Engineer: The target is a bacterial GxxExxY protein: MLESVYEEALAWELSEAGLRVERQKAVPILYKENVLATPLKLDLLLNGLVIVECKATSKYNDIFAAQCLTYLRLINLKLGIVVNFGERMVKDGFHRVVNGL

The starting antibody Fv, numbered sequentially along each chain, is: VH: DVQLQESGPSLVKPSQTLSLTCSVTGDSITSDDWSWIRKFPGNRLEYMGYVNYFGHGHYNPSLKSRISITRDTSKNQYYLDLNSVTTEDTATYYCANGGLEYWGQGTLVTVSA VL: DIVLTQSPATLSVTPGNSVSLSCRASQSISIFLHWYQQKSHESPRLLIKYTFSRESGIPSRFRGRGRGTRFRLSINSVETEDFGMYFCQQSHGASDTFGGGTKLEIK

Modelled complex:
Amino acid sequence: MLESVYEEALAWELSEAGLRVERQKAVPILYKENVLATPLKLDLLLNGLVIVECKATSKYNDIFAAQCLTYLRLINLKLGIVVNFGERMVKDGFHRVVNGL
Amino acid sequence: DVQLQESGPSLVKPSQTLSLTCSVTGDSITSDDWSWIRKFPGNRLEYMGYVNYFGHGHYNPSLKSRISITRDTSKNQYYLDLNSVTTEDTATYYCANGGLEYWGQGTLVTVSA
Amino acid sequence: DIVLTQSPATLSVTPGNSVSLSCRASQSISIFLHWYQQKSHESPRLLIKYTFSRESGIPSRFRGRGRGTRFRLSINSVETEDFGMYFCQQSHGASDTFGGGTKLEIK
């Protein structure tokens, strides 16, 4: 099943639960006072505070957490969640990422 | 070319419901979120809330008990209903998309007896 | 509620000179601050999204900067069409808020 289908379903559930959900959010990146040409693209941003990155692979990859942490640092947020819909158990697909600034 | 146009009454009596319509042209309302913002006398802006592309409403907590934002995808319109208005609800009301990139021209609504 | 405080309330400038407008947030809003211009009898116009990103059609003399709680909008070589109200807006919290505005007027 496509990541985009899982992502949309998750966004729907979170929105119905009352969260502000922004999908596929293009956020500019500043490096040394220059806006980089390729913006940061977030899968989901919840209440402007929590990044959610959605994956649909058979195995969790540690690079997903590293990517999420990079996003958190670039936009100065503290909490991200990597959700892998390809895992057998829901709890196994849920990976918390913390920027300990 | 996305364009938004507010319509509705310019005068509403206290305790009544203020109902406004935003007509959207140039894009489908199912492709974005849609917001209501108001500007009080004295130039203070207040974000009222939005209906998202799923049709779920999300509201400013200060208005939550009296506000409803809904849409009709067949008419490409979305709506503001604000219950139990008082003179403090006198303002210019704007519709806008979720990113606040496109705004209607605004409509002044006066609440008085 | 995240409070945005804009200063000064009014800024008088001779066309050709440069200005800087301030917006301060009551708590960190990361880069989720946006700038709008509103001229008399017009709707607000989005100038800059996410602190830095100019919207299409916005002249390069408008530049945003900041992070966290302190943000500035700079206008280099102010032109006569730049006079009007300027608002900051944050989208970081659960509910958006606007600053009280800065009036840019001719000196």

Analyst: Every structure and binding change here is a computed prediction, not a measurement.

Engineer: The first trial is light Ser53Ala, in CDR-L2, where the serine rests against target Pro28. What happens?

Analyst: It ranks higher and becomes the running best. Alanine keeps the Pro28 contact and may suit that nonpolar ring better. Elsewhere, light Ile31 leaves target Val27, and heavy His56 and light Arg67 lose hydrogen bonds to the target backbone, so the contacts do not readily explain the gain.

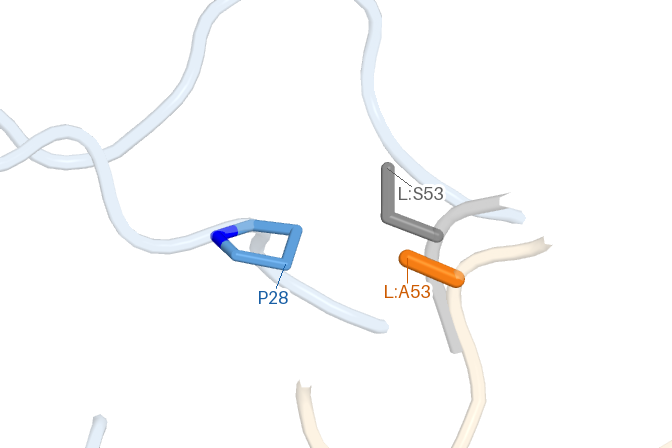
Light Ser53Ala beside target Pro28, with the old side chain gray, the new one orange and the target blue. Dashes in these pictures mark polar contacts in a single prediction; the description keeps to bonds found in a majority of the models.

Engineer: What about heavy Tyr50Lys/Asn52Leu/Phe54Thr, in CDR-H2? Tyr50 grazes target Arg20 and Val21, Asn52 hydrogen-bonds to target Ser15, and Phe54 lies against target Glu8, Ala11, Trp12 and Arg23.

Analyst: The calculation strongly disfavors it. No reliable binding pose emerges. Removing both an aromatic ring and a hydrogen bond from the target helix is a plausible cause, though the mutations cannot be separated.

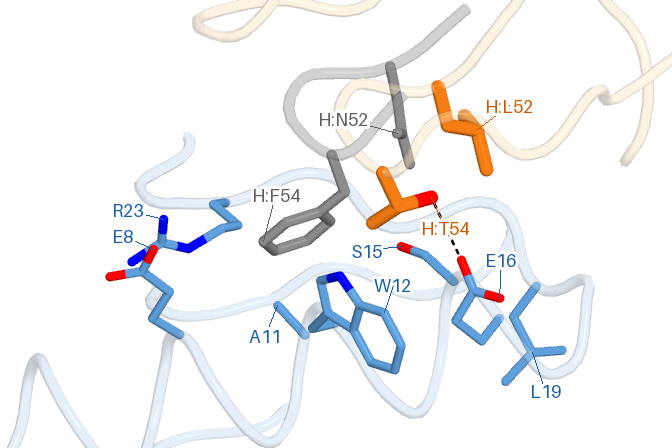
Heavy Asn52Leu/Phe54Thr near target Glu8, Ala11, Trp12 and Ser15.

Engineer: Next is heavy Phe54Leu/His58Phe with light Ser30Phe. Phe54 covers that helix, His58 hydrogen-bonds to target Ser15 and touches target Gly18, and Ser30 bonds to the backbone of target Ile75.

Analyst: It ranks far lower, and the antibody cannot be placed with confidence. Neither new phenylalanine can supply the old side-chain hydrogen bond, and leucine lacks a flat aromatic face. Any of these could matter.

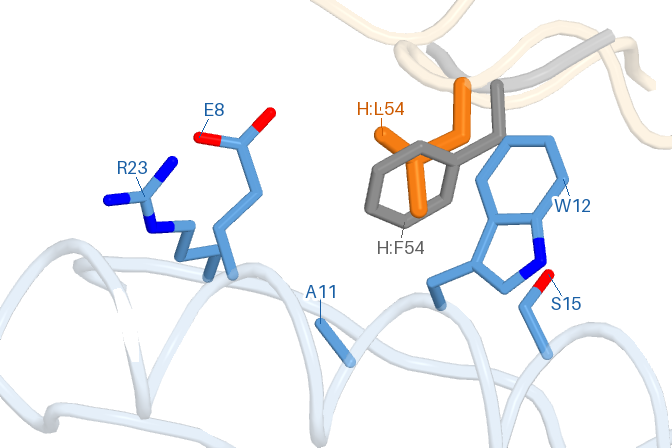
Heavy Phe54Leu with target Glu8, Ala11, Trp12 and Arg23.

Engineer: And light Tyr50Pro/Gly93Ala? Tyr50 hydrogen-bonds to target Lys25 and leans on it and target Pro28. In CDR-L3, the Gly93 backbone bonds to target Arg20.

Analyst: The pair is predicted to be harmful. Alanine preserves the backbone bond and proline still meets Pro28, but the Lys25 contacts disappear. That loss is the likelier cause, since proline has neither tyrosine's reach nor its hydroxyl.

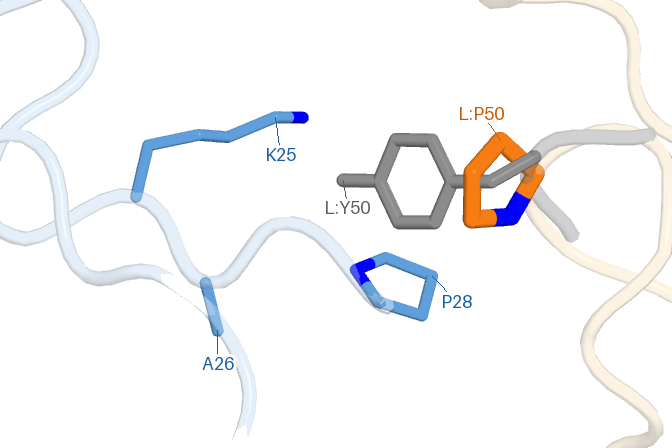
Light Tyr50Pro beside target Lys25, Ala26 and Pro28.

Engineer: Take heavy His56Lys with light Phe32Tyr/Phe52Pro. His56 touches target Trp12 and hydrogen-bonds to target Ser15 and Glu16. Phe32 sits on target Leu45 and Leu77, and Phe52 on target Pro28, Ile29, Leu30 and Val35.

Analyst: This is predicted to destabilize the complex greatly. With no dependable pose, I can only infer reasons: lysine may not reproduce histidine's bonds, tyrosine brings a hydroxyl toward two leucines, and proline may distort CDR-L2.

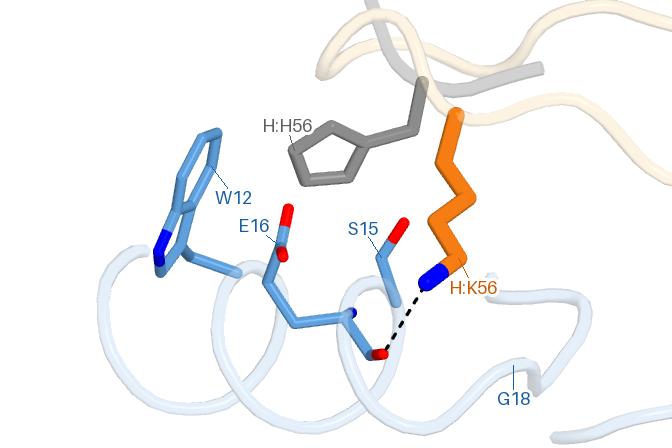
Heavy His56Lys near target Trp12, Ser15 and Glu16.

Engineer: How does heavy Tyr53Glu/His56Arg with light Ser95Leu fare? Tyr53 lies against target Arg23, His56 holds the helix as before, and Ser95 only brushes target Arg20.

Analyst: It is predicted to be harmless, with no gain, so the running best stays. Glu53 forms a salt bridge with Arg23, Arg56 bonds to the backbone of target Ser15 and Glu16, and Leu95 remains peripheral. Position 56 loses its contact with target Trp12, and heavy His58 loses its bond to Ser15, so gains and losses may cancel.

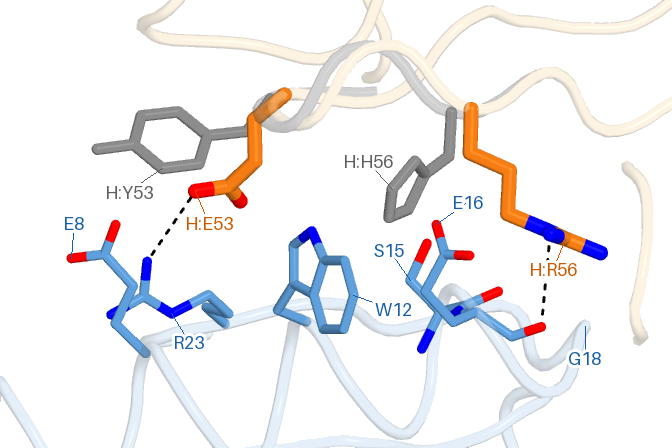
Heavy Tyr53Glu/His56Arg with target Trp12, Ser15, Glu16 and Arg23.

Engineer: Now heavy Phe54Trp with light Phe52Ile/Gly93Ser. The old residues meet the target's helix, its Pro28 to Val35 loop and its Arg20, respectively.

Analyst: The combination is strongly disfavored by the calculation, and its pose is uncertain. Tryptophan may be too bulky against the helix, but either light mutation could be responsible instead.

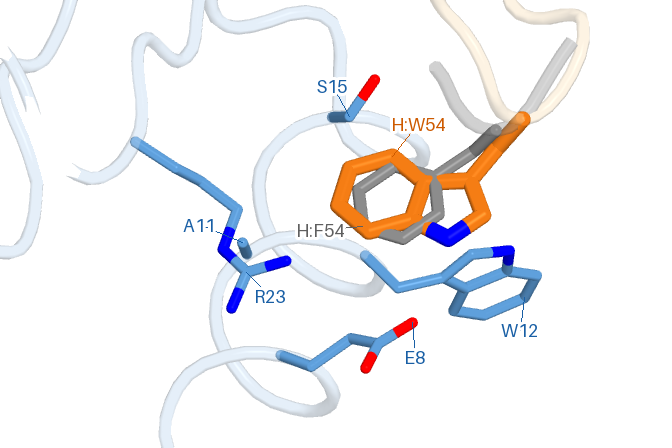
Heavy Phe54Trp beside target Glu8, Ala11 and Trp12.

Engineer: What does light Phe52Asn do alone? It replaces the ring lying on target Pro28, Ile29, Leu30 and Val35.

Analyst: It ranks lower, with no trustworthy pose. Here the effect belongs to one position. A short polar amide probably cannot cover this hydrophobic patch as phenylalanine does.

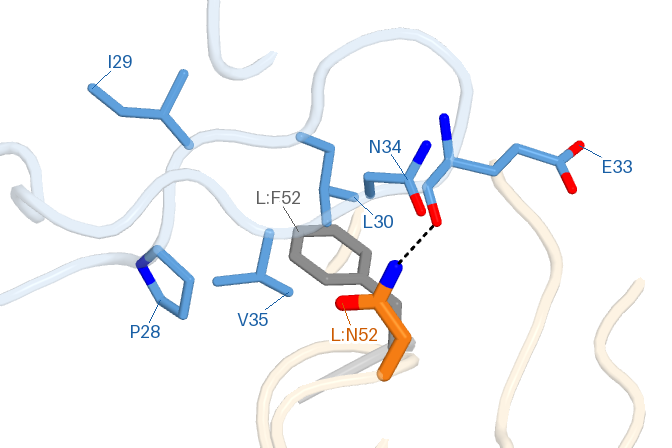
Light Phe52Asn with target Pro28, Ile29, Leu30 and Val35.

Engineer: Consider light Ser30Gly/Phe32Tyr/Tyr50Val. On the target, the serine bonds to the Ile75 backbone, the phenylalanine touches Leu45 and Leu77, and the tyrosine engages Lys25 and Pro28.

Analyst: That is predicted to be very harmful, leaving the binding geometry unresolved. Glycine and valine each remove a hydrogen-bonding hydroxyl, while tyrosine adds one at a nonpolar site. All three could contribute.

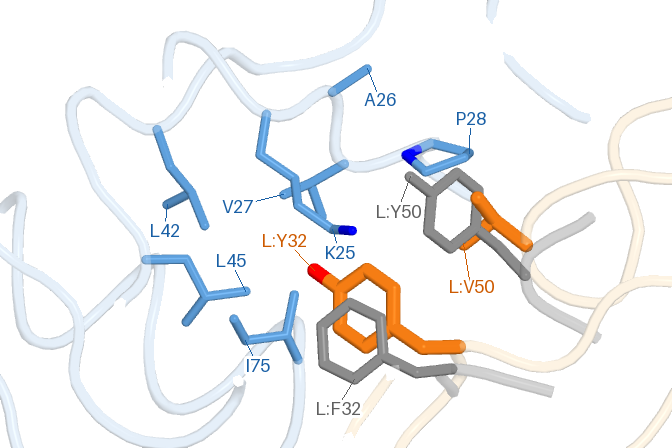
Light Phe32Tyr/Tyr50Val near target Lys25, Pro28, Leu45 and Ile75.

Engineer: And heavy His56Tyr with light Tyr50Val/Gly93Tyr? His56 contacts target Trp12, Ser15 and Glu16, Tyr50 bonds to target Lys25, and Gly93 to target Arg20.

Analyst: It ranks far below the running best. There is no firm pose to inspect, but the new tyrosines may crowd their sites, and valine cannot keep the Lys25 hydrogen bond.

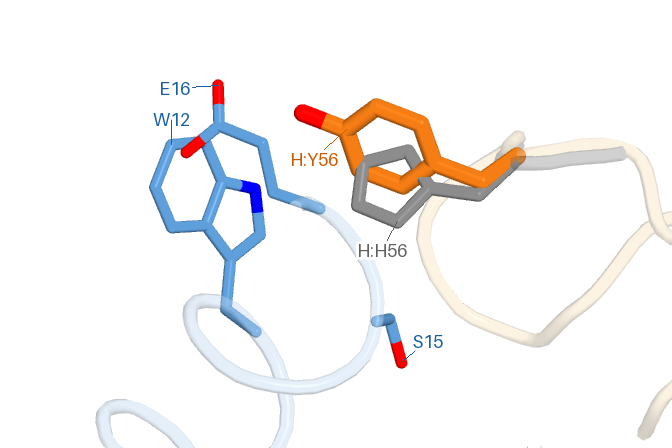
Heavy His56Tyr beside target Trp12, Ser15 and Glu16.

Engineer: Heavy Phe54Leu returns, paired with light Ser30Ala. That changes the ring on target Ala11 and Trp12 and the serine bonded to the target Ile75 backbone.

Analyst: The calculation strongly disfavors the pair and settles on no clear pose. Both mutations look conservative, which suggests that the aromatic ring, the serine hydroxyl or both do something a smaller nonpolar group cannot.

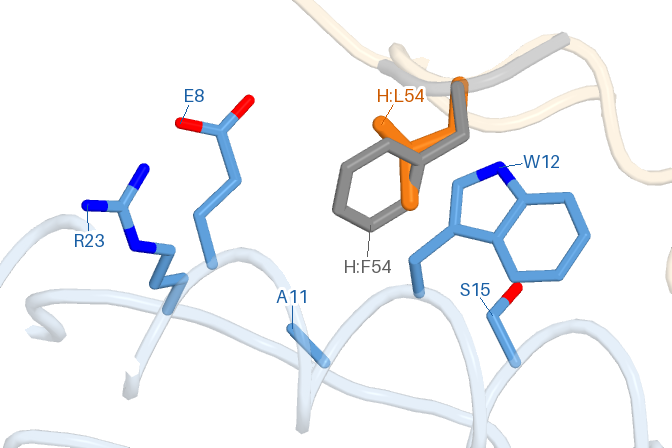
Heavy Phe54Leu near target Ala11, Trp12, Ser15 and Arg23.

Engineer: What of light Tyr50Trp/Ala53Ile/Ser95Gln? Tyr50 bonds to target Lys25 and shares target Pro28 with Ala53, while Ser95 skims target Arg20.

Analyst: A large destabilization is predicted, with no reliable new contacts. Enlarging two neighbors around Pro28 may overfill the space, though the glutamine cannot be ruled out.

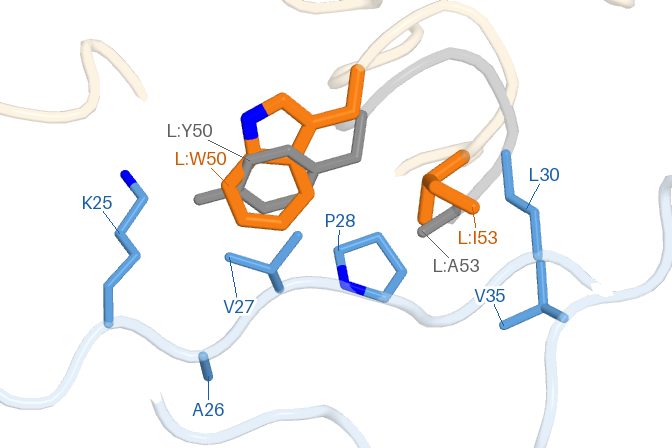
Light Tyr50Trp/Ala53Ile with target Lys25, Val27, Pro28 and Val35.

Engineer: Then light Phe52Tyr/Gly93Thr, at the ring on the target's Leu30 patch and the glycine bonded to target Arg20?

Analyst: It ranks lower, and its placement is doubtful. The added hydroxyl may fit the patch poorly, or branched threonine may strain a backbone shape that glycine adopts easily.

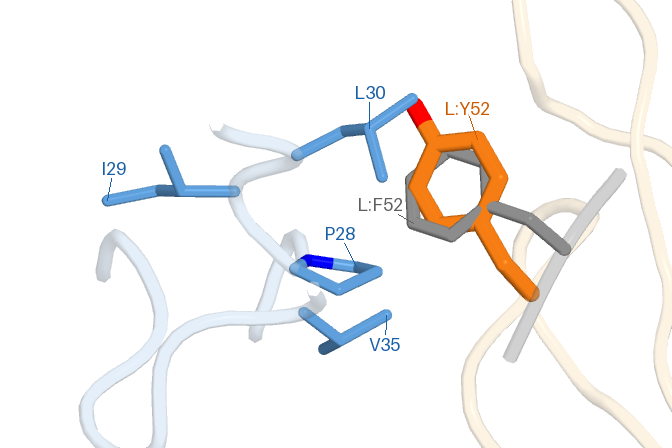
Light Phe52Tyr beside target Pro28, Ile29, Leu30 and Val35.

Engineer: Light Asp96Val comes alone. The aspartate, in CDR-L3, forms a salt bridge with target Arg20.

Analyst: It ranks about the same and is not carried forward. Valine makes no lasting target contact, while heavy Tyr50 now settles against Arg20. The salt bridge appears dispensable, perhaps because that packing compensates.

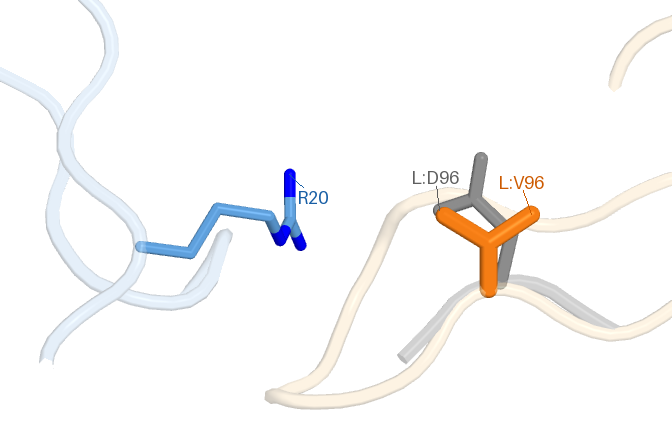
Light Asp96Val beside target Arg20.

Engineer: How about heavy Phe54Ile with light Phe52Thr/Gly93Asn? The old residues touch the target's Trp12 helix, Leu30 patch and Arg20, respectively.

Analyst: The set is predicted to be very harmful, and no convincing pose appears. Trading two aromatic rings for short branched side chains probably weakens packing by both chains, and losing the glycine may add to that.

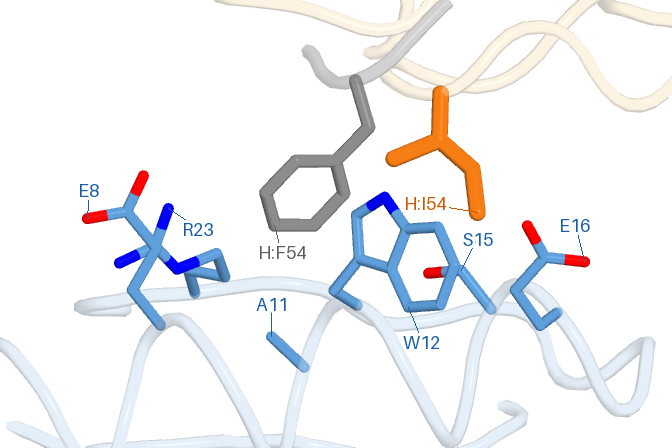
Heavy Phe54Ile with target Glu8, Ala11, Trp12 and Arg23.

Engineer: Next is light Ser91Asp/Asp96Phe. Both old residues engage target Arg20, Ser91 through its backbone and Asp96 through the salt bridge.

Analyst: This is favored by the calculation and becomes the running best. Phe96 and heavy Tyr50 both lie against Arg20, and Asp91 keeps the backbone bond, although its charge sits near the similarly charged target Glu22. Aromatic rings suit arginine's flat guanidinium group, which could explain a gain that valine did not give. Neither mutation is tested alone, however.

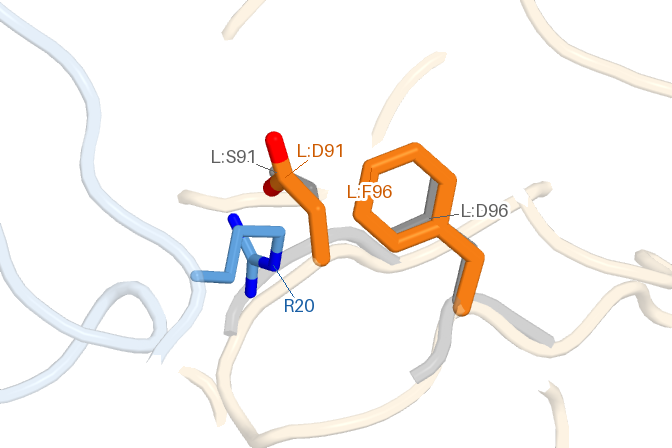
Light Ser91Asp/Asp96Phe around target Arg20.

Engineer: On that background, what about heavy Asp33Met/Tyr53Glu with light Phe52Arg? Asp33, in CDR-H1, has no stable target contact, Tyr53 just grazes target Glu8 and Arg23, and Phe52 covers target Pro28, Ile29, Leu30 and Val35.

Analyst: It is predicted to stabilize the complex and becomes the running best. Met33 lies along target Arg20, Val21 and Glu22, and Glu53 forms a salt bridge with Arg23. Arg52 still touches Leu30 and Val35 and hydrogen-bonds to the backbone of target Lys32. Its long stem may supply packing that asparagine could not. Heavy His58 also gains a bond to the target Ser15 backbone, while light Ile31 and Tyr50 pick up target Leu30 and Val27, respectively. No single mutation can take the credit.

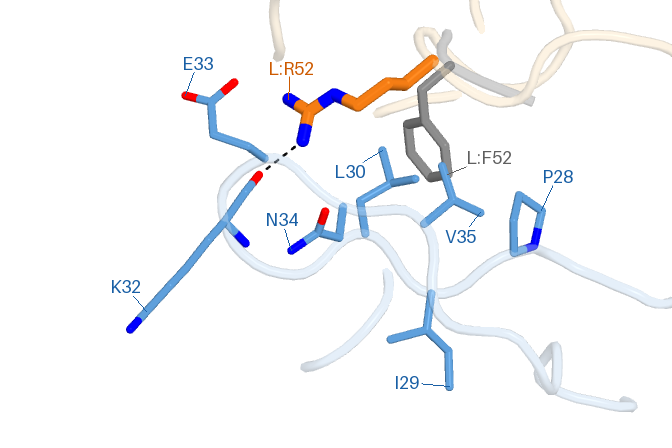
Light Phe52Arg with target Leu30, Lys32 and Val35.

Engineer: Which design is best overall?

Analyst: The one carrying heavy Asp33Met/Tyr53Glu and light Phe52Arg/Ser53Ala/Ser91Asp/Asp96Phe. It ranks far higher than the start, and its interface is predicted with confidence.

Its sequence is: VH: DVQLQESGPSLVKPSQTLSLTCSVTGDSITSDMWSWIRKFPGNRLEYMGYVNEFGHGHYNPSLKSRISITRDTSKNQYYLDLNSVTTEDTATYYCANGGLEYWGQGTLVTVSA VL: DIVLTQSPATLSVTPGNSVSLSCRASQSISIFLHWYQQKSHESPRLLIKYTRARESGIPSRFRGRGRGTRFRLSINSVETEDFGMYFCQQDHGASFTFGGGTKLEIK

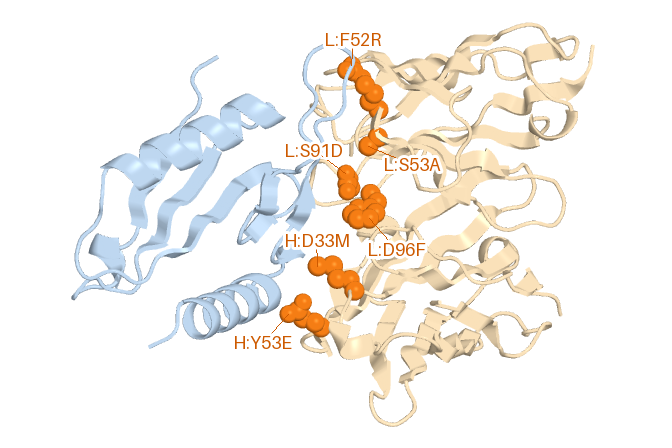
The whole final complex, with the target pale blue, the binder pale orange and side chains that differ from the start as orange spheres.

Engineer: So what does this target want from a binder?

Analyst: At the target helix from Glu8 to Glu16, the predictions favor heavy Phe54 for packing, with heavy Asn52, His56 and His58 hydrogen-bonding around target Ser15. Arginine at heavy 56 is tolerated in one combination.

Around target Arg20, they favor packing from heavy Met33, heavy Tyr50 and light Phe96, plus backbone bonds from light 91 and Gly93. A salt bridge seems optional there, while target Arg23 accepts one from heavy Glu53.

From target Lys25 to Val35, they favor light Tyr50 for its ring and hydroxyl, a small alanine at light 53, and phenylalanine or arginine at light 52 to reach target Leu30 and Val35. The best design also keeps light Phe32 on target Leu45 and Leu77, and light Ser30 bonded to the target Ile75 backbone.

The predictions argue against a short polar residue at light 52. Every trial replacing heavy Phe54 or light Ser30, Phe32, Tyr50 or Gly93 also ranks lower, even with similar side chains. Those mutations always come with others, so individual blame is uncertain, but the predictions favor keeping these residues and adding contacts around them.